Side chains at the interface of a nanobody and a cupin protein

Our target is a cupin domain-containing protein from Actinomycetes: MSIPPEAAAHDLAPHPEGGWYRRTWTSPVVVDTPRGARPSATAILYLLDGVSARHRVASAEVWLWHSGSPVELTVDDVPVVLDAARPQQVVGAGVWQSARLLGPEPALVSCVVSPGFDFADFEMA

Our starting binder is a nanobody of 115 residues: QLQLVESGGGLVQAGGSMRLSCAASRNIIDFLVGWHRQAPGKQRELVAKIFGEMNEYADSVKGRFTISRDNTKNTVYLQMNSLKVEDTAVYYCAAYSSFEARRYWGQGTQVTVSS

Folding the sequences together gives this model.
């Protein structure tokens, strides 16, 4: 699999759901959760160059669209389009989500997860 | 196409150890790989998963099982220590690629833990 130029430009690596990411922030504030201690939030830069496969995270997640093609984000089977006119969407904790491009250009977004992302909290459908 | 072949199963006494191997027919470095198991009369359950440097385990096996991989051999391992009778199951390797939007399964290998 060759790395897209946009992913290389931002030093991104493959994500298990699809697309390319880099952790850009881990909050220094730690909170207790039923699943163990977590940072209060984490953030990634995320490039979607195809599909984000159906998955869920035990924490809430905010998608923040920056540039590229519009993204169709499906939240519990309800589609929402992210673009310059509507750049943000919250996915609630434990809610199934997926995403796809609505155009030919990769989409650059940020994702913020609170409490912070941990692989133990991540589930593919 | 990707083929996954599990090996290393068999009969072992409780308290013993066993190592399962999942050999892939091609490079799986960017795949999410998991070991699942299915005991008689039970649903298949995830035992361990690995992606890059990240790994996680089901609570029932934490501290006893270790997932690892050797990318030069396209192989993922499950080291099982301190085996219990309740670990008796068919163990399946699964690999998922988001680029292909496809999950591949092996045929399974039987692990039987006797008292």
């Amino acid at each position: 699999m060759s790395i897209p130029p946009e992913a290389a430009a931002h030093d991104l690596a493959p994500h298990p759901e699809g697309g390319w990411y880099r952790r850009t922030w881990t909050s220094p504030v730690v909170v207790d959760t039923p699943r163990g201690a977590r940072p209060s939030a984490t953030a990634i830069l995320y490039l979607l160059d195809g599909v984000s496969a159906r998955h869920r995270v035990a924490s809430a997640e905010v998608w923040l669209w920056h540039s590229g093609s519009p993204v169709e984000l499906t939240v519990d089977d309800v589609p929402v389009v992210l673009d310059a006119a509507r750049p943000q969407q919250v996915v609630g904790a434990g809610v199934w989500q997926s995403a796809r491009l609505l155009g030919p250009e990769p989409a650059l977004v940020s994702c913020v997860v609170s409490p912070g992302f941990d692989f133990a909290d991540f589930e593919m459908a | 196409q990707l083929q996954l072949v599990e090996s290393g199963g068999g009969l072992v006494q409780a308290g013993g150890s066993m190592r399962l191997s999942c050999a892939a027919s091609r490079n799986i470095i960017d795949f999410l790989v998991g070991w699942h198991r299915q005991a008689p009369g039970k649903q298949r359950e995830l035992v361990a998963k690995i992606f890059g440097e990240m790994n996680e385990y089901a609570d029932s096996v934490k501290g006893r099982f270790t997932i690892s991989r050797d990318n030069t051999k396209n192989t993922v391992y499950l080291q099982m220590n301190s085996l219990k009778v309740e670990d008796t199951a068919v163990y399946y390797c699964a690999a998922y690629s988001s680029f292909e939007a496809r999950r591949y399964w092996g045929q399974g290998t039987q692990v039987t833990v006797s008292s």

The site has two main parts, target residues Pro14 to Gly18 and a stretch running from Phe119, in a helix, to the final residue, Ala125. All three nanobody binding loops, CDR1, CDR2 and CDR3, reach this surface. Numbering is sequential along each chain and follows no antibody scheme. Every structure and every change in binding here is computed rather than measured. Mutations are always in the binder, and we compare each design with the best so far, the working design.

We begin with Arg103Lys in CDR3, where the arginine hydrogen-bonds to the backbone of target Ala125. Predicted affinity falls, and the binder can no longer be placed reliably. Lysine keeps the positive charge, so arginine's reach or hydrogen-bonding geometry probably matters.

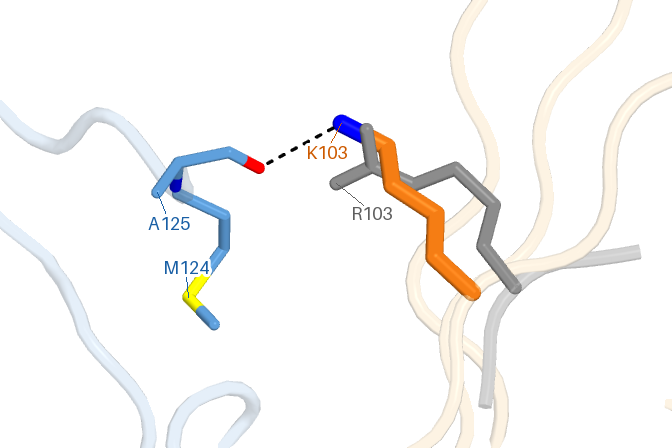
Arg103Lys beside target Met124 and Ala125, with the old side chain in gray, the new one in orange and target residues in blue. In every panel, a dashed line is a polar contact in that particular model; the text goes by what most predictions agree on, which may be fewer bonds.

Leu32Tyr changes a CDR1 leucine that rests against target Phe119 and Met124. Predicted affinity is about the same, and we keep leucine. Tyrosine also reaches target Pro16 and Phe122, but binder Ser98 loses its hydrogen bond to the backbone of target Gly18. The gain and the loss may cancel.

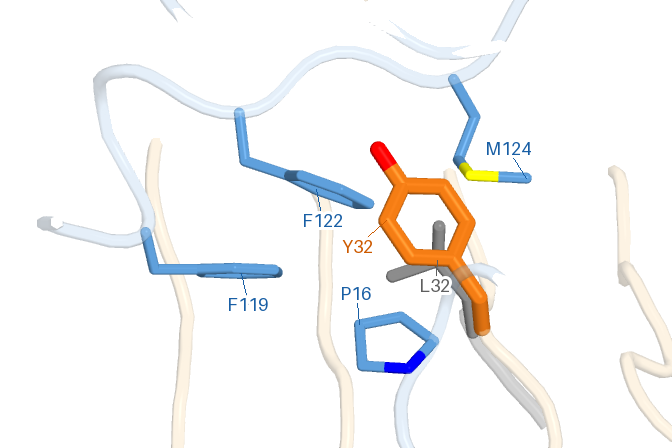
Leu32Tyr with target Pro16, Phe119, Phe122 and Met124.

Ala101Leu enlarges a CDR3 residue that has no lasting contact with the target. The modelled interface improves, and this becomes the working design. Leucine lies against target Val51 and Ala53, probably burying nonpolar surface that alanine's methyl group is too short to cover.

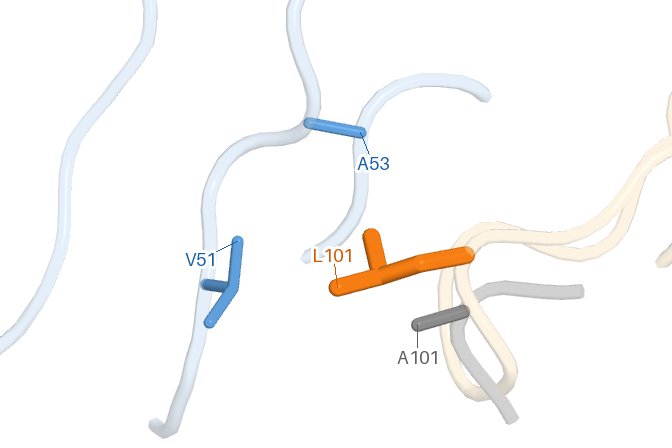
Ala101Leu with target Val51 and Ala53.

In CDR2, Phe51Arg replaces a ring nestled against target Pro14, His15, Pro16 and Phe119. Predicted affinity is far lower. No dependable binding arrangement emerges, plausibly because a flexible, charged side chain is a poor partner for this cluster of rings.

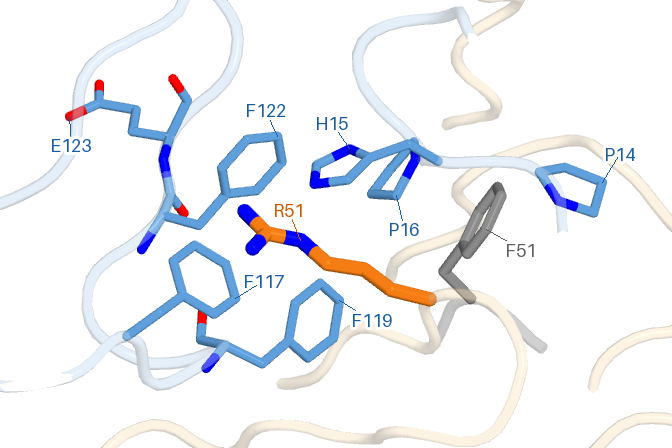
Phe51Arg laid onto the earlier design's pose, near target Pro14, His15, Pro16, Phe117, Phe119, Phe122 and Glu123.

Phe51Ser puts a small polar residue in place of that same ring. The mutation is computed to be strongly unfavorable, and the binder's placement is uncertain. Serine adds neither charge nor bulk, which points to the lost ring packing as the likely cost.

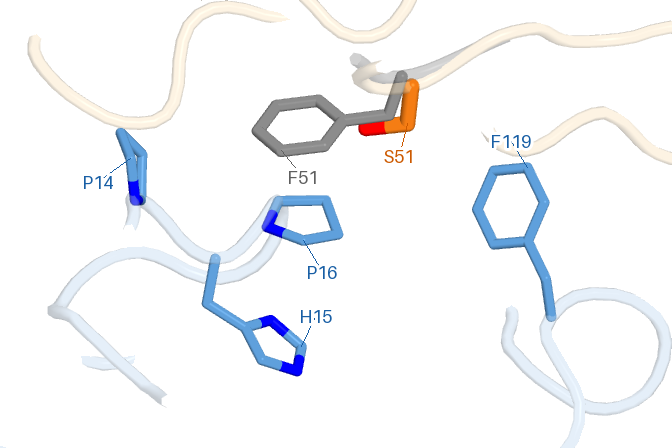
Phe51Ser superimposed on the earlier design's pose, with target Pro14, His15, Pro16 and Phe119.

Phe99Ser makes the same exchange in CDR3, where the ring contacts target Met1. Predicted affinity rises, so Ser99 joins Leu101 in the working design. Serine only grazes Met1, and the contacts do not explain the gain. Perhaps a ring leaning on the end of a chain contributes little, and a polar residue suits that setting better.

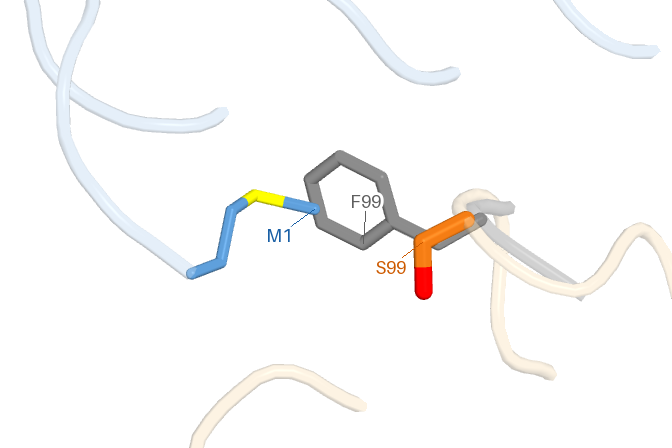
Phe99Ser next to target Met1.

Leu32Val shortens the side chain that meets target Phe119 and Met124. Predicted affinity decreases. Valine touches target Pro16 instead, and binder Glu56 also loses contact with Phe119. Branching close to the backbone, valine probably cannot span the hydrophobic patch as leucine does.

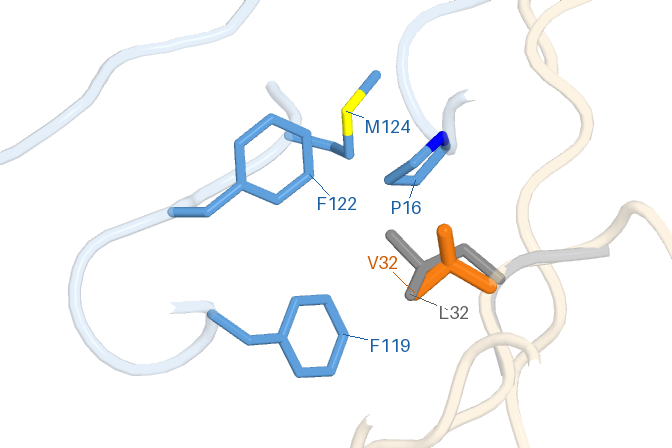
Leu32Val among target Pro16, Phe119, Phe122 and Met124.

Ser98Asn alters a CDR3 serine that now sits against target Glu17. Predicted affinity is essentially unchanged, and serine stays. Asparagine hydrogen-bonds to the backbone of target His15 and Pro16 and lies along Pro16 to Gly18, while binder Phe51 parts from target Phe119. The new polar bonds may simply offset lost aromatic packing.

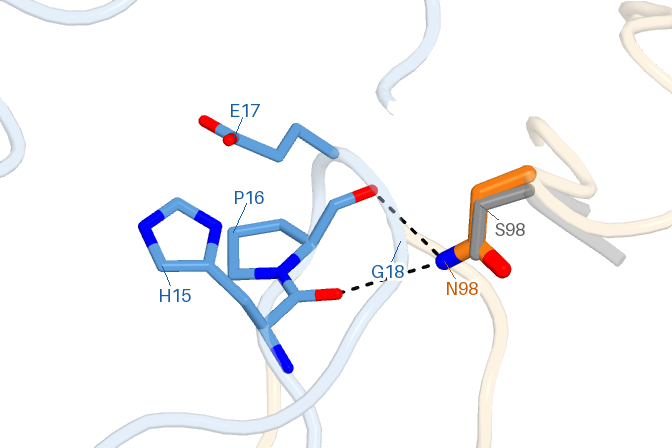
Ser98Asn alongside target His15, Pro16, Glu17 and Gly18.

With Arg103Thr we return to the arginine bonded to the backbone of target Ala125. The modelled interface deteriorates sharply. Threonine hardly reaches Ala125, and a new contact between binder Asp30 and target Met1 does not compensate. Threonine can form hydrogen bonds, but it seems too short to make this one.

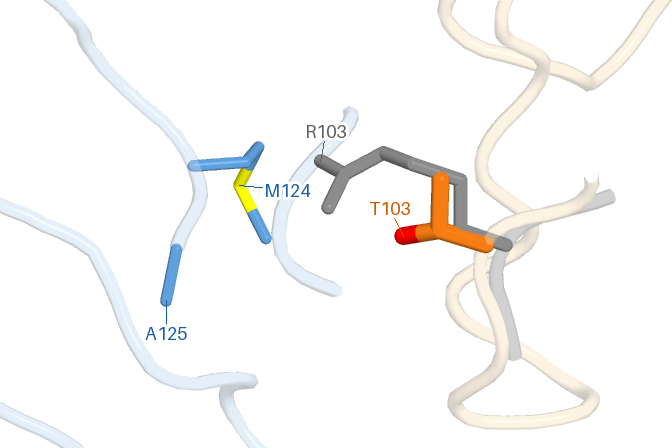
Arg103Thr with target Met124 and Ala125.

Leu32Phe places a plain aromatic ring where leucine touches target Phe119 and Met124. Predicted affinity falls steeply. Like tyrosine, the ring adds target Pro16 and Phe122; elsewhere, binder Asp30 meets target Met1 and binder Glu56 loses Phe119. The ring's own contacts do not explain why it fares so much worse than tyrosine, although the two are tested in different working designs.

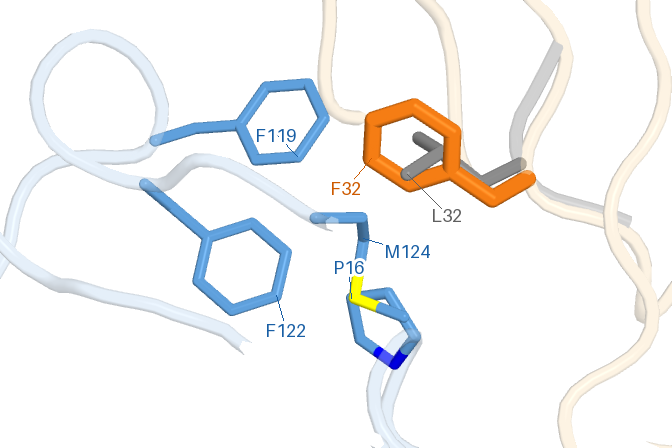
Leu32Phe with target Pro16, Phe119, Phe122 and Met124.

Ile50Phe changes a CDR2 residue that only brushes target Phe119. Predicted affinity is much lower, with no trustworthy placement of the binder. Position 50 lies between binder Lys49 and Phe51, both of which contact the target, so a bulkier side chain may disturb how they are presented.

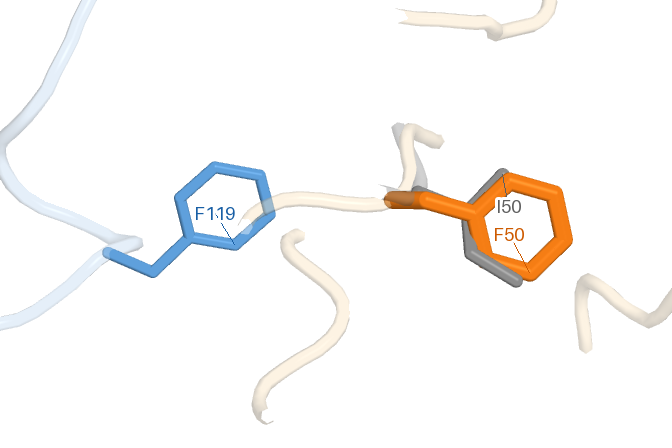
Ile50Phe laid onto the earlier design's pose, beside target Phe119.

Phe51Val offers a small hydrophobic side chain in place of the ring against target Pro14 to Pro16 and Phe119. The result is a large decrease in predicted affinity. The complex is poorly defined, but the outcome suggests that being nonpolar is not enough here.

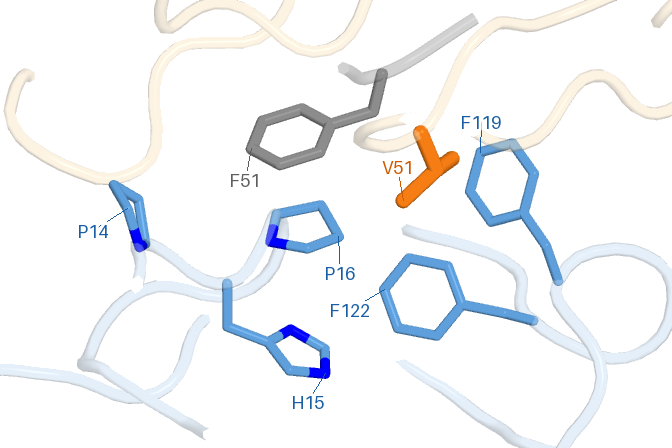
Binder mutation Phe51Val on the earlier design's pose, with target Pro14, His15, Pro16, Phe119 and Phe122.

Lys49Met replaces a CDR2 lysine that lies against target Phe119 and hydrogen-bonds to the backbone of Phe119 and Phe122. This is computed to be highly unfavorable, and no convincing complex is found. Methionine has a similar length but lacks the ammonium group, so the bonds to the backbone are probably what is missed.

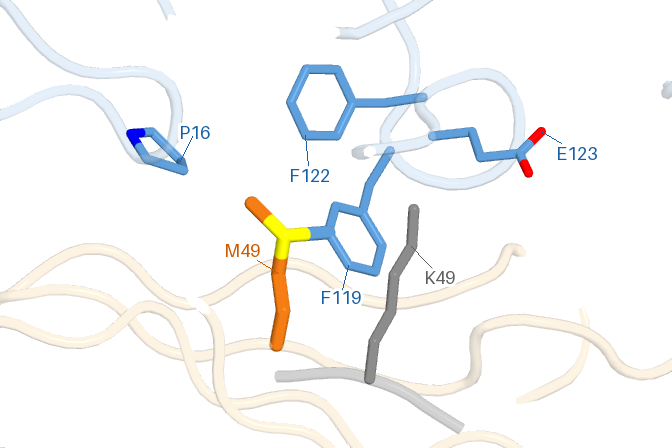
Lys49Met with target Pro16, Phe119, Phe122 and Glu123.

Ser98Gly removes the side chain touching target Glu17. Predicted affinity decreases greatly. Glycine forms a backbone-to-backbone hydrogen bond with target Pro16, yet binder Leu32, Met54 and Glu56 lose their respective contacts with target Met124, Pro16 and Phe119. Glycine's flexibility may let the loop settle differently and shift the wider interface.

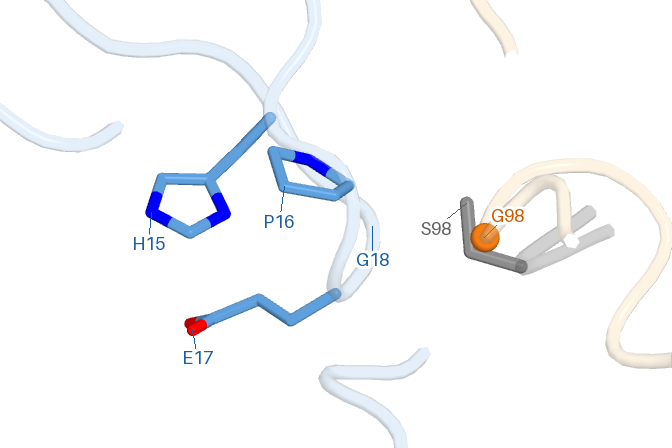
Ser98Gly alongside target His15, Pro16, Glu17 and Gly18.

Phe51Leu brings a larger aliphatic residue to the ring's place at target Pro14 to Pro16 and Phe119. The modelled interface deteriorates severely, leaving the binder's position in doubt. Taken with arginine, serine and valine, this suggests that the site calls for a broad, flat aromatic face, a common partner for proline rings.

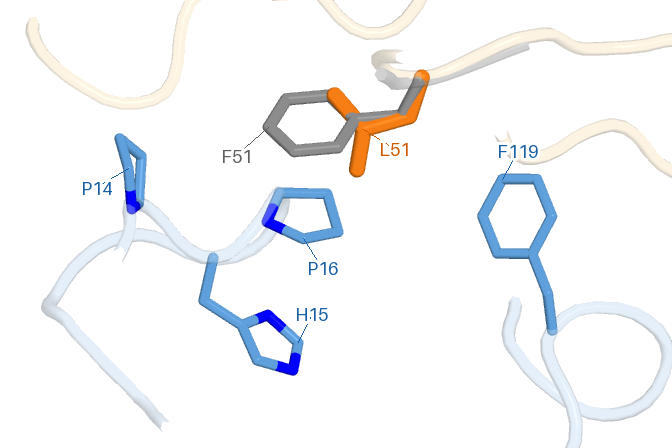
Phe51Leu superimposed on the earlier design's pose, with target Pro14, His15, Pro16 and Phe119.

Glu56Tyr replaces a CDR2 glutamate that touches target Phe119 and Ala120 and sits near target Asp118. Predicted affinity increases, and we carry Tyr56 forward with Ser99 and Leu101. Tyrosine keeps the packing without putting a negative charge beside Asp118. Relief of that repulsion is a likely reason, though the ring may also fit the nonpolar surface better.

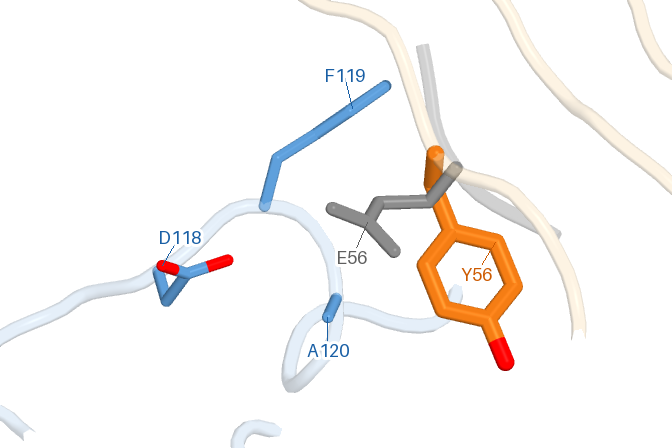
Glu56Tyr near target Asp118, Phe119 and Ala120.

Tyr96Ala trims away a CDR3 ring that contacts target Ala53 and Met124. Predicted affinity is lower. Alanine retains only Met124, binder Leu101 leaves target Val51 and Ala53, and binder Ser98 loses the bond to target Gly18 that it makes in the working design. Binder Asp30 and Leu32 pick up target Met1 and Phe122, respectively, without making up the difference. The tyrosine appears to brace CDR3 as well as touch the target.

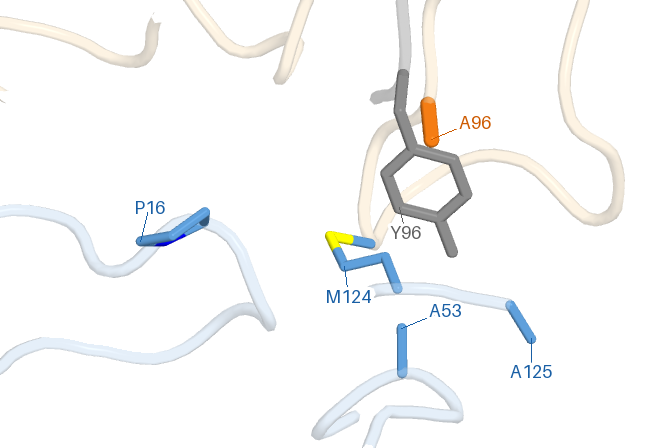
Tyr96Ala with target Pro16, Ala53, Met124 and Ala125.

Arg103Leu substitutes a nonpolar side chain for the arginine, which now hydrogen-bonds to the backbone of target Met124 and Ala125. Predicted affinity falls a long way. Leucine makes no persistent target contact. As with lysine and threonine, the likely loss is a long side chain carrying a guanidinium group to the end of the target chain.

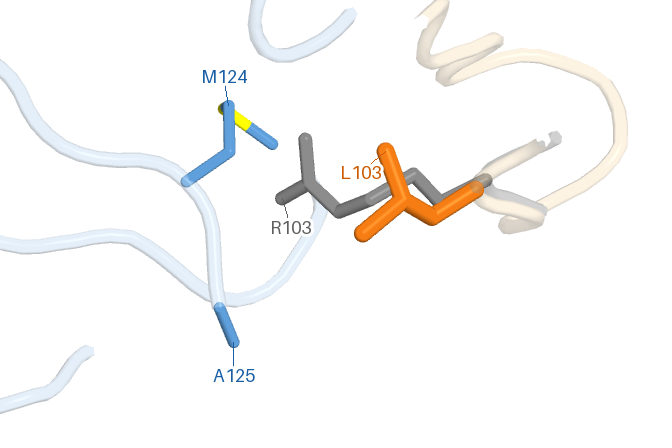
Arg103Leu beside target Met124 and Ala125.

The best design overall is Glu56Tyr/Phe99Ser/Ala101Leu, with a confidently modelled interface and far higher predicted affinity than the start. Its sequence is: QLQLVESGGGLVQAGGSMRLSCAASRNIIDFLVGWHRQAPGKQRELVAKIFGEMNYYADSVKGRFTISRDNTKNTVYLQMNSLKVEDTAVYYCAAYSSSELRRYWGQGTQVTVSS

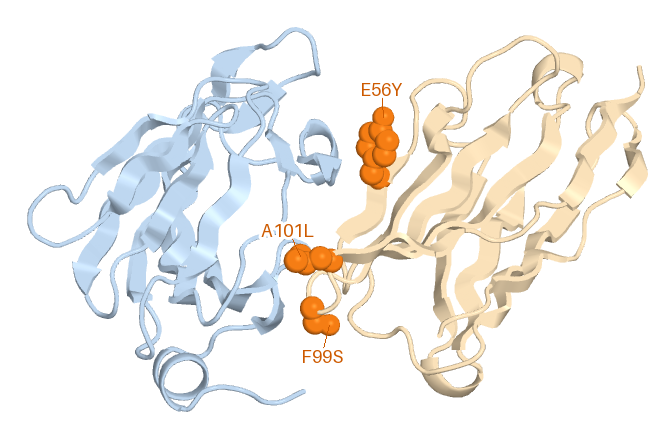
The whole final complex, with the target in pale blue, the binder in pale orange and the side chains from Glu56Tyr/Phe99Ser/Ala101Leu as orange spheres.

So what does this target want from a binder? The predictions favor hydrophobic packing around target Phe119 and Met124, supplied by an aromatic ring at binder position 51 and a leucine at 32, where tyrosine is tolerated. They favor long hydrogen-bond donors aimed at the target backbone, specifically binder Lys49 and Arg103. They also favor an uncharged tyrosine at binder position 56, and binder Tyr96 and Leu101 together covering the patch around target Ala53. Small polar residues suit binder positions 98 and 99, with serine or asparagine at the first and serine at the second.

The predictions argue against giving up the binder's rings at 51 and 96 or its donors at 49 and 103. They also disfavor a negative charge near target Asp118 and, in the binder, glycine at 98, valine at 32, and phenylalanine at 32, 50 or 99. Added contacts alone do not ensure higher predicted affinity, so we should judge each one together with what changes across the rest of the interface.